The starting design is a minibinder of 63 residues that lies against an archaeal flavin prenyltransferase, UbiX, with a helix and two strands making most of the contact. All structures here are computed, and every effect on binding is judged from those models rather than measured.

Target sequence: MTDRVIVGVTGATGQAYAVSALELLDRTDVDVHLIVSDAARVTLRQETDYAVGDLLELGDTVHDIDNIGAKTASGSFRTAGMLITPCSMKTLAAIAHGYSGNLITRSADVTLKERRPLVLMPRESPFNRIHLENMLTVTDAGGIVVPPFPSFYQRPDSVEEMVDTTMKRALSQLGVDLEHDEWDGVGA

Starting design: SSEITIEIELDGGKKLELDFSNKKSSEKFASILKEIFKENGKKNVEVEKDEDGFIFIKKKKEQ

The two are predicted to dock like this:
Amino acid sequence: MTDRVIVGVTGATGQAYAVSALELLDRTDVDVHLIVSDAARVTLRQETDYAVGDLLELGDTVHDIDNIGAKTASGSFRTAGMLITPCSMKTLAAIAHGYSGNLITRSADVTLKERRPLVLMPRESPFNRIHLENMLTVTDAGGIVVPPFPSFYQRPDSVEEMVDTTMKRALSQLGVDLEHDEWDGVGA
Amino acid sequence: SSEITIEIELDGGKKLELDFSNKKSSEKFASILKEIFKENGKKNVEVEKDEDGFIFIKKKKEQ
């Protein structure tokens, strides 16, 4: 059973994916270490009804993006891995090229170094060749790239259902198993 | 809505739009990624698509 994860939220579109991930994790006993970039704070207000403080309350511990001395920057701080959702193209490039200039990218670097799962959900439109090659580079380093393209095989009843289904699949890469839960209880 | 679409910029500035309400769009995106990986000589990376159409880009399991 997964005991602890790091969640990074960056300024890409798709902040609903971050909200979904954190709300799903809040239903569990998982110890959530949350890092929210300055850009994500802006995009969250633009895209959702969440105040930044409401999002931060879903984290068990919130670390300042500029605190490179935080526990998540140390390999001795054991985690089951890290999820970055949404993952901006800036953050993807930084991780792909080893530029660990903030706590999200430094925590990702530690996660890769310790061979723990690093799950990235890059969001951009359009993706260009540089973006796709950066995804390849992170994957070659041991990362798991899950672009947020939810399946429509069963034609979801709402955008929220689509997002939640996608996030359950991404979280499963960290050993968080929500697929057997009554998922229609998420909004209760 | 924009949550279900992606654009990929092709050579010459032409954009390809993929609407993931269509299962064939997942297959096309996976095919594009596999082609780029092949061009870069990366044999240890795979694009998995599960039965529900979710795409995972991972290192191949060691044989």
């Amino acid at each position: 059973m997964t005991d602890r994860v790091i969640v990074g939220v960056t300024g890409a579109t798709g902040q609903a994916y971050a909200v979904s991930a954190l709300e799903l994790l809040d239903r569990t006993d998982v110890d959530v270490h949350l890092i929210v970039s300055d850009a994500a704070r802006v995009t969250l207000r633009q895209e959702t009804d969440y105040a930044v403080g409401d999002l931060l309350e879903l984290g068990d511990t919130v670390h300042d993006i500029d605190n490179i001395g935080a526990k998540t920057a140390s390999g001795s701080f054991r985690t089951a891995g890290m999820l970055i959702t949404p993952c901006s193209m800036k953050t993807l490039a930084a991780i792909a090229h080893g530029y660990s200039g903030n706590l999200i990218t430094r925590s990702a670097d530690v996660t890769l170094k310790e061979r723990r799962p690093l799950v990235l959900m890059p969001r951009e439109s359009p993706f260009n060749r540089i973006h796709l090659e950066n995804m390849l580079t992170v994957t070659d380093a041991g990362g798991i790239v899950v672009p947020p393209f939810p399946s429509f095989y069963q034609r979801p009843d709402s955008v929220e259902e689509m997002v939640d289904t996608t996030m359950k699949r991404a979280l499963s890469q960290l050993g968080v198993d929500l697929e057997h839960d009554e998922w229609d209880g998420v909004g209760a | 809505s924009s949550e279900i679409t992606i654009e990929i910029e092709l050579d010459g500035g032409k954009k390809l739009e993929l609407d993931f309400s269509n299962k064939k769009s997942s297959e096309k995106f996976a095919s594009i990624l596999k082609e780029i990986f092949k061009e870069n000589g990366k044999k240890n990376v795979e694009v998995e698509k599960d039965e529900d159409g979710f795409i995972f880009i991972k290192k191949k399991k060691e044989q």

Numbering runs sequentially along each chain. The binder's first strand pairs its backbone with the target's Phe127, and its fourth strand does the same with Val145. The binder's helix covers the target's Leu132 and Leu136, while its Phe29 reaches Phe127, Leu132, Pro147 and Phe149. Salt bridges to the target's Arg129, Asp140 and Arg169 complete the arrangement.

## Variant 1: position 9

Binding of the target after placing aspartate at the binder's Glu9 is predicted to remain comparable. The shorter acid trades contact with the target's Asn128 for Pro126 and keeps the backbone hydrogen bond to Phe127. That bond needs no particular side chain, which may explain the tolerance. Glu9 stays.

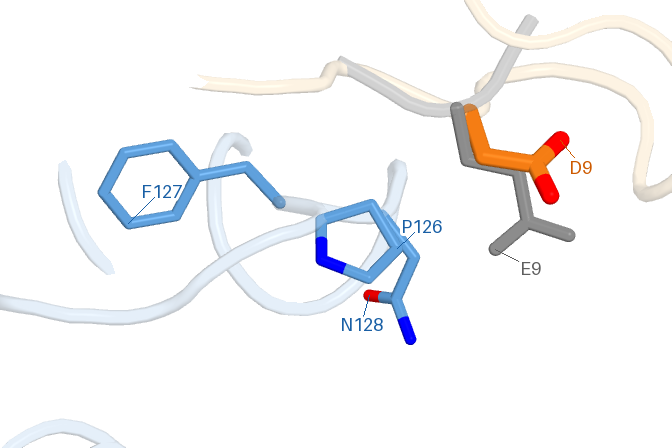
Aspartate in place of Glu9 near the target's Pro126, Phe127 and Asn128, with the old side chain gray, the new one orange and target residues blue. Throughout, dashed lines are the polar contacts of just the one model drawn; the description keeps to bonds found in a majority of the models.

## Variant 2: position 56

If glycine is put in place of the binder's Phe56, the target is expected to find it a looser partner. The ring lies against the target's Val146 and Gln173, and without it the binder has no reliable modelled placement. Glycine probably both removes that packing and loosens the fourth strand. The swap is dropped.

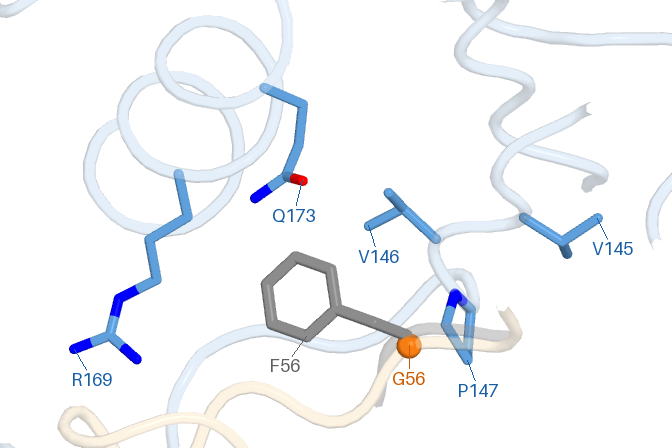
Glycine in place of Phe56, with the target's Val146, Arg169 and Gln173.

## Variant 3: positions 4 and 58

With tyrosine in place of Ile4 and arginine in place of Lys58, the binder is predicted to hold the target less firmly. Ile4 originally touches the target's Phe152 and Met162, while Lys58 rests on Ile144 and hydrogen-bonds to Gln173. Both replacements are bulkier, but the variant's position on the target is uncertain and neither can be blamed alone. Neither is kept.

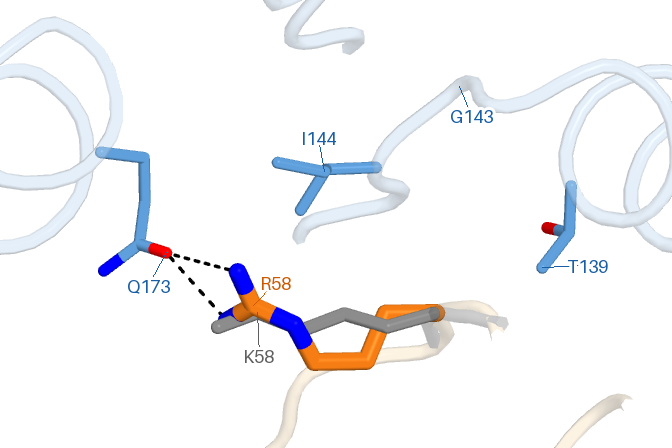
Arginine in place of Lys58, with the target's Ile144 and Gln173.

## Variant 4: position 57

Predicted binding with leucine in place of the binder's Ile57 stays about level. Leucine meets the same target residues, Thr139 and Val145, and preserves the backbone pairing with Val145. The site seems indifferent to where this hydrophobic side chain branches. Ile57 is retained.

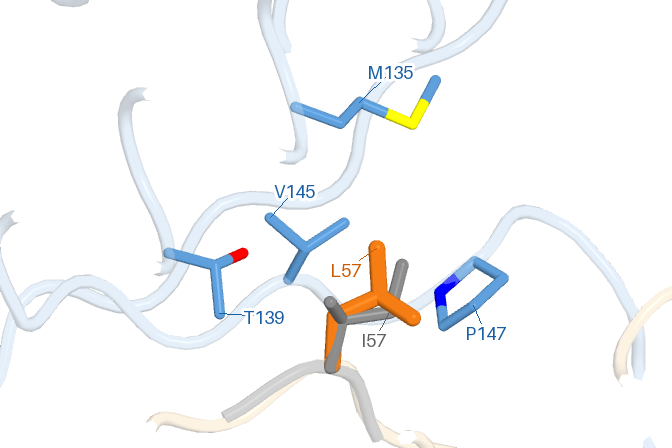
Leucine in place of Ile57, beside the target's Thr139 and Val145.

## Variant 5: position 56

If proline is engineered in place of Phe56, the target is expected to find the binder a much looser partner. No dependable arrangement of the complex emerges. Like glycine, proline removes the aromatic contact with the target's Val146 and Gln173. It also lacks an amide hydrogen and restricts the backbone, so it plausibly distorts the strand beside the pairing at binder residue 57. Phe56 stays.

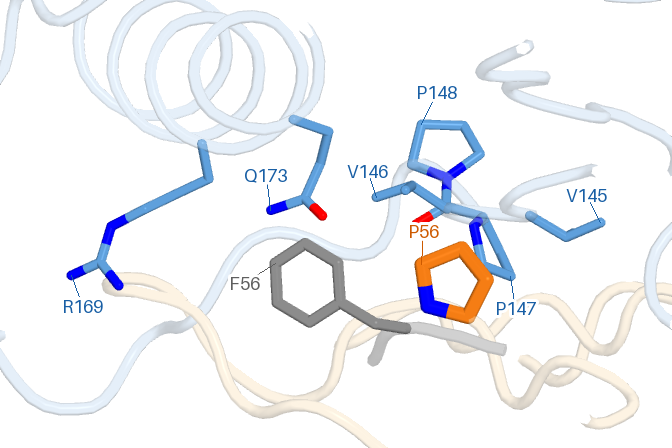
Proline in place of Phe56, laid onto the earlier design's pose near the target's Val145, Val146 and Gln173.

## Variant 6: position 58

With glutamate in place of Lys58, the modelled binder holds the target far less firmly. Lysine offers a long aliphatic stem to the target's Ile144 and a hydrogen bond to Gln173. A shorter side chain of opposite charge may reproduce neither, although the variant is placed too uncertainly to confirm this. The starting design is still the best design so far.

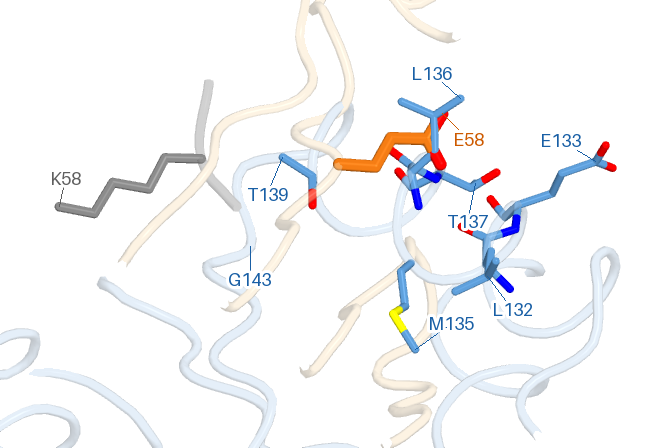
Glutamate in place of Lys58, laid onto the earlier design's pose, with the target's Met135, Leu136 and Thr139.

## Variant 7: position 6

Binding of the target with glutamine in place of the binder's Ile6 is predicted to improve. Glutamine keeps isoleucine's contacts with the target's Phe127 and Phe149 and adds a hydrogen bond to the backbone of Glu124. The position appears to suit a side chain that can lie along aromatic rings and still present a polar tip. This becomes the best design so far.

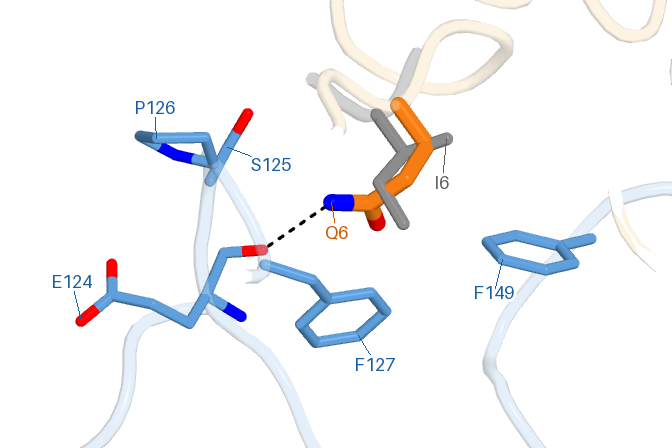
Glutamine in place of Ile6, with the target's Glu124, Phe127 and Phe149.

## Variant 8: position 37

If alanine goes in place of the binder's Phe37, the target is expected to find it a much tighter partner. Both residues touch the target's Leu136, but with alanine the binder's Leu33 reaches it too. Binder Asn40 gains a hydrogen bond to the target's Glu133 and Phe54 gains contact with Gln154, while polar links to the target's Arg123, Ser125 and Asp140 disappear. One reading is that the large ring keeps the helix from seating well, whereas the small, helix-favoring alanine lets it settle. Ala37 is carried forward with Gln6.

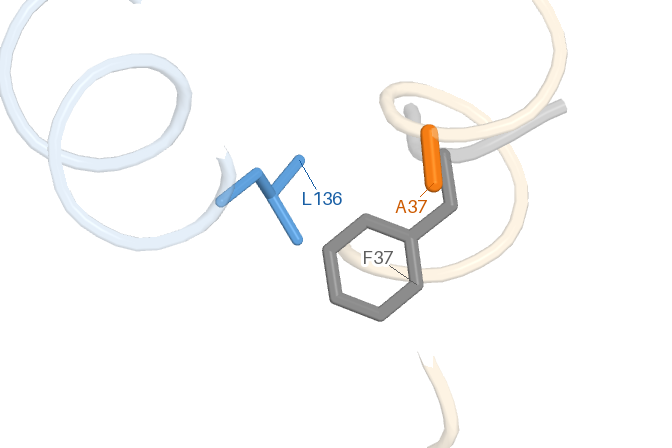
Alanine in place of Phe37, facing the target's Leu136.

## Variant 9: position 57

With methionine in place of Ile57, the binder is predicted to hold the target about as firmly. The longer side chain keeps the contacts with the target's Thr139 and Val145 and extends to Met135 and Leu136. Its greater flexibility may offset that added reach. The swap is not adopted.

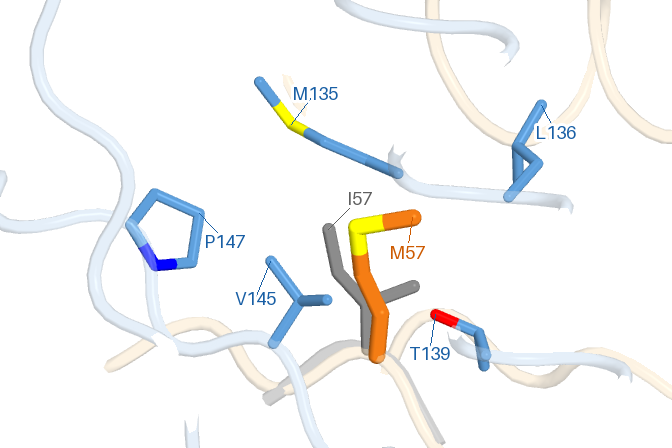
Methionine in place of Ile57, among the target's Met135, Leu136, Thr139 and Val145.

## Variant 10: position 4

Computed binding with threonine in place of the binder's Ile4 remains comparable. Isoleucine now touches the target's Pro150 and Phe152, whereas the smaller, more polar threonine makes no lasting contact. This loop position therefore seems to contribute little. Ile4 remains.

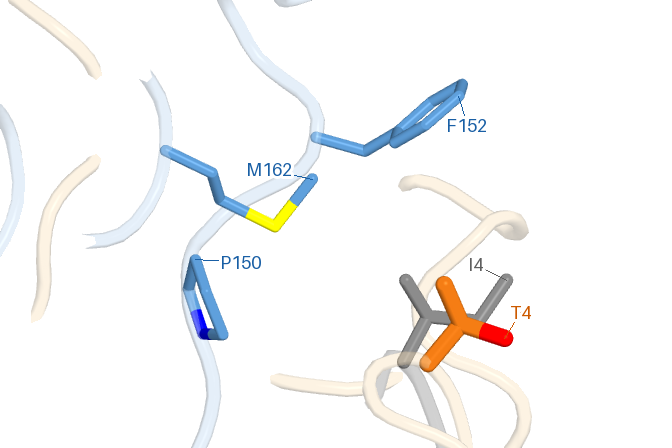
Threonine in place of Ile4, with the target's Pro150, Phe152 and Met162.

## Variant 11: position 7

If isoleucine is put in place of Glu7, the target is expected to find the binder an essentially unchanged partner. Both residues lean on the target's Pro126 and pair through the backbone with Phe127. The negative charge thus appears dispensable. The best design so far is unaltered.

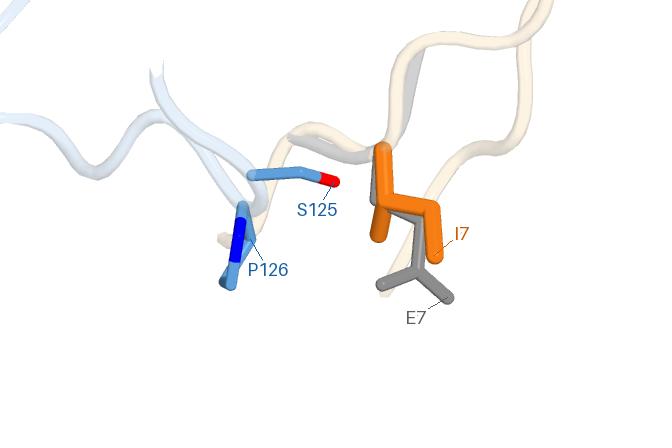
Isoleucine in place of Glu7, beside the target's Ser125 and Pro126.

## Variant 12: position 20

With tryptophan in place of Phe20, the modelled binder holds the target just as firmly. The larger ring keeps the target's Phe149 and adds Phe152, but small gains and losses follow elsewhere, including the loss of contact between binder Ile4 and target Pro150. There seems to be room for more aromatic surface, though no net reward. Phe20 is kept.

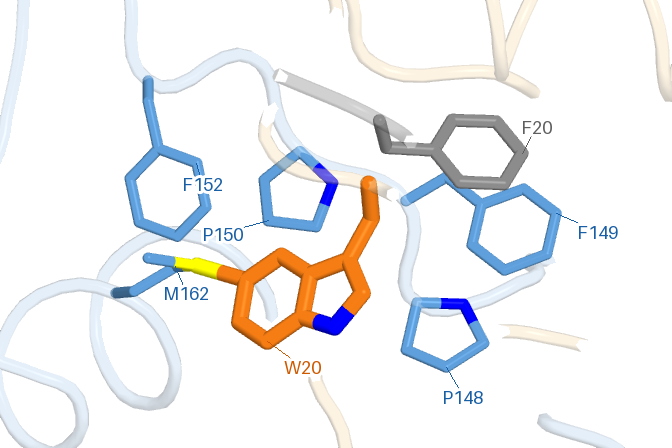
Tryptophan in place of Phe20, near the target's Phe149, Pro150 and Phe152.

## Variant 13: positions 7 and 54

Binding of the target with glutamine in place of Glu7 and leucine in place of Phe54 is predicted to improve. Gln7 keeps its contacts with the target's Pro126 and Phe127 and restores a backbone hydrogen bond to Ser125. Leu54 gives up the target's Ser151, Gln154 and Thr165, retains Thr166 and Arg169, and picks up Val146. The binder's Asp50 and Ile57 also gain contact with the target's Arg169 and Pro147, respectively. A smaller residue may let the fourth strand fit more snugly, but neither swap is tested alone, so the gain belongs to the pair. Both enter the best design so far.

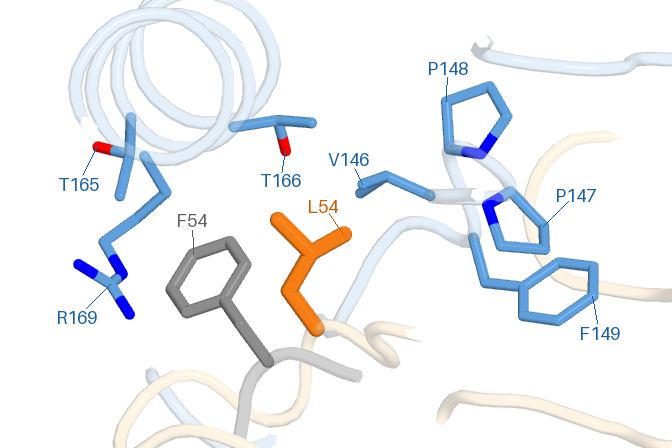
Leucine in place of Phe54, with the target's Val146, Thr166 and Arg169.

## Variant 14: position 57

If methionine is put in place of Ile57 in this updated binder, the target is expected to find it much the same partner. Methionine again reaches the target's Met135 and Leu136, but it loses Pro147, and the binder's Leu33 loses its contact with Leu136. The packing appears to be redistributed rather than strengthened, and isoleucine stays.

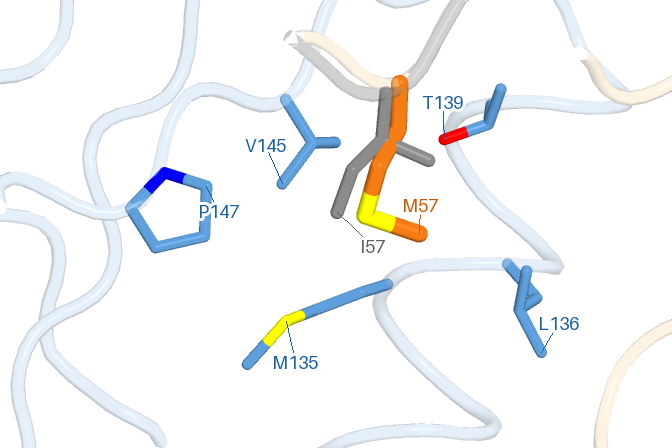
Methionine in place of Ile57, with the target's Met135, Leu136, Val145 and Pro147.

## Variant 15: position 6

With lysine in place of Gln6, the binder is predicted to hold the target less firmly. Lysine still touches the target's Phe149, but loses Phe127 and the hydrogen bond to Glu124. It also brings a positive charge close to the target's Arg123. Repulsion and lost contacts probably outweigh a new salt bridge between that arginine and the binder's Glu3. Gln6 is retained.

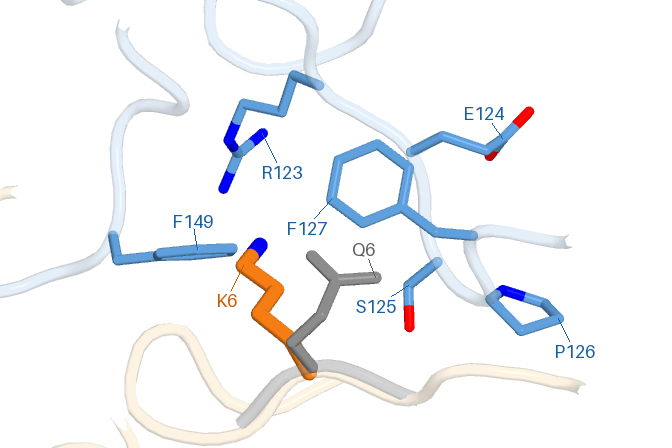
Lysine in place of Gln6, near the target's Arg123, Glu124, Phe127 and Phe149.

## Variant 16: position 8

Predicted binding with glycine in place of the binder's Ile8 deteriorates. Isoleucine only grazes the target's Pro126, Phe127 and Leu132, yet without it the binder shifts, Gln6 loses the target's Glu124 and Phe127, and Ile4 leaves Phe152. Ile8 likely works indirectly, steadying the strand that presents its neighbors. The swap is set aside.

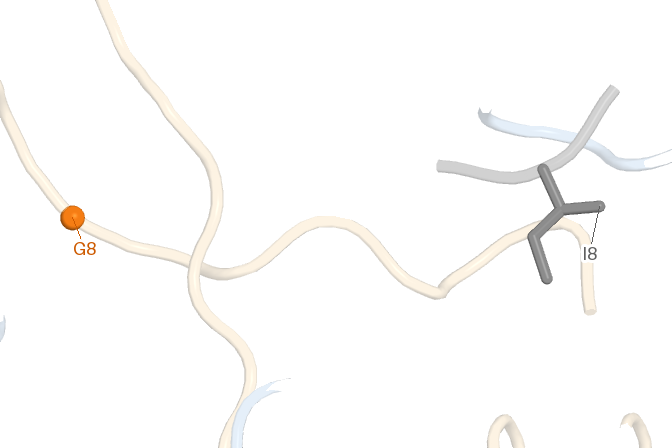
Glycine in place of Ile8, with the old binder laid onto the new pose and no target residue close enough to draw.

## Variant 17: positions 20 and 42

If serine goes in place of Phe20 and leucine in place of Lys42, the target is expected to find the binder a looser partner. Ser20 exchanges aromatic contact with the target's Phe149 for a hydrogen bond to the backbone of Pro150. Leu42 touches the target's Leu136 and Asp140 but cannot form lysine's salt bridge with the latter. Either loss could be responsible, and neither swap is kept.

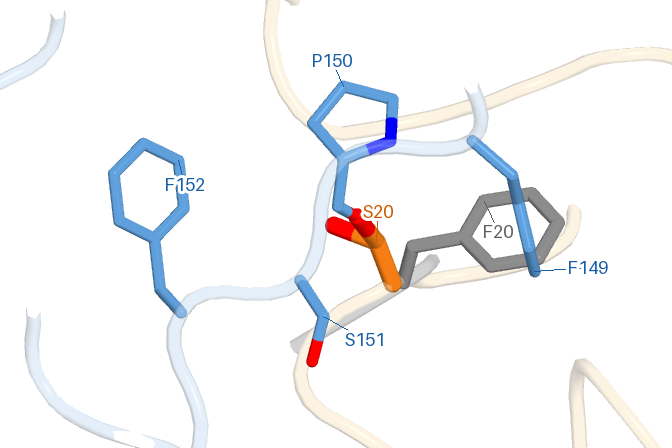
Serine in place of Phe20, with the target's Phe149 and Pro150.

## Variant 18: positions 6 and 52

With phenylalanine in place of Gln6 and glutamate in place of Asp52, the modelled binder holds the target less firmly. Phe6 touches the target's Phe127 and Phe149 but cannot hydrogen-bond to Glu124. Glu52 trades the target's Gln154 for Thr165 and a backbone hydrogen bond to Ser151. The decline fits the earlier evidence for the bond to Glu124, although the two effects cannot be separated. Both swaps are dropped.

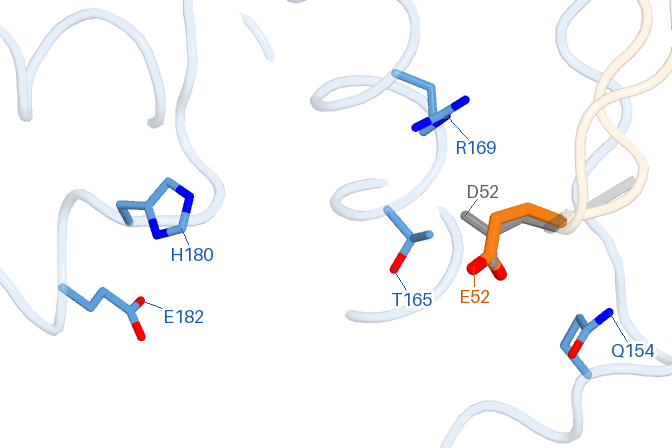
Glutamate in place of Asp52, with the target's Gln154, Thr165 and Arg169.

## The final design and the target's preferences

The best design overall is variant 13, which carries Gln6, Gln7, Ala37 and Leu54. It is predicted to bind far better than the starting design, and its interface is modelled with confidence.

Final design: SSEITQQIELDGGKKLELDFSNKKSSEKFASILKEIAKENGKKNVEVEKDEDGLIFIKKKKEQ

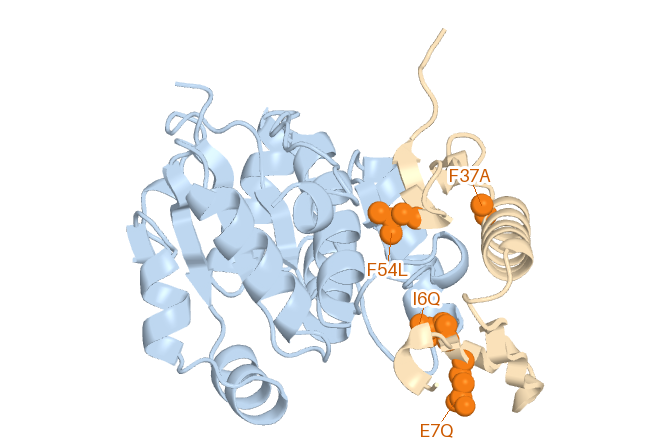
The final complex, with the target pale blue, the binder pale orange and side chains that differ from the start as orange spheres.

The predictions favor a binder that pairs two strands with the target's Phe127 and Val145 and covers the hydrophobic surface between them. On the first strand, position 6 does best with glutamine, neutral and able to reach the target's Glu124 backbone, supported by isoleucine at 8. On the helix, they favor a small residue at 37, with Leu33 and Ile36 covering the target's Leu132 and Leu136. On the fourth strand, they favor phenylalanine at 56, lysine at 58 and a hydrophobic residue at 57, where isoleucine, leucine and methionine serve alike. Leu54 and Gln7 are supported only as a pair.

Positions 4, 7 and 9 tolerate the single swaps tried. An aromatic residue at 20 and lysine at 42 are prudent to keep, while Phe29 and the salt bridges to the target's Arg129 and Arg169 are present in the final design but untested. The models argue against glycine at 8 or 56, proline at 56, glutamate at 58, a bulky ring at 37 and a positive charge at 6 beside the target's Arg123.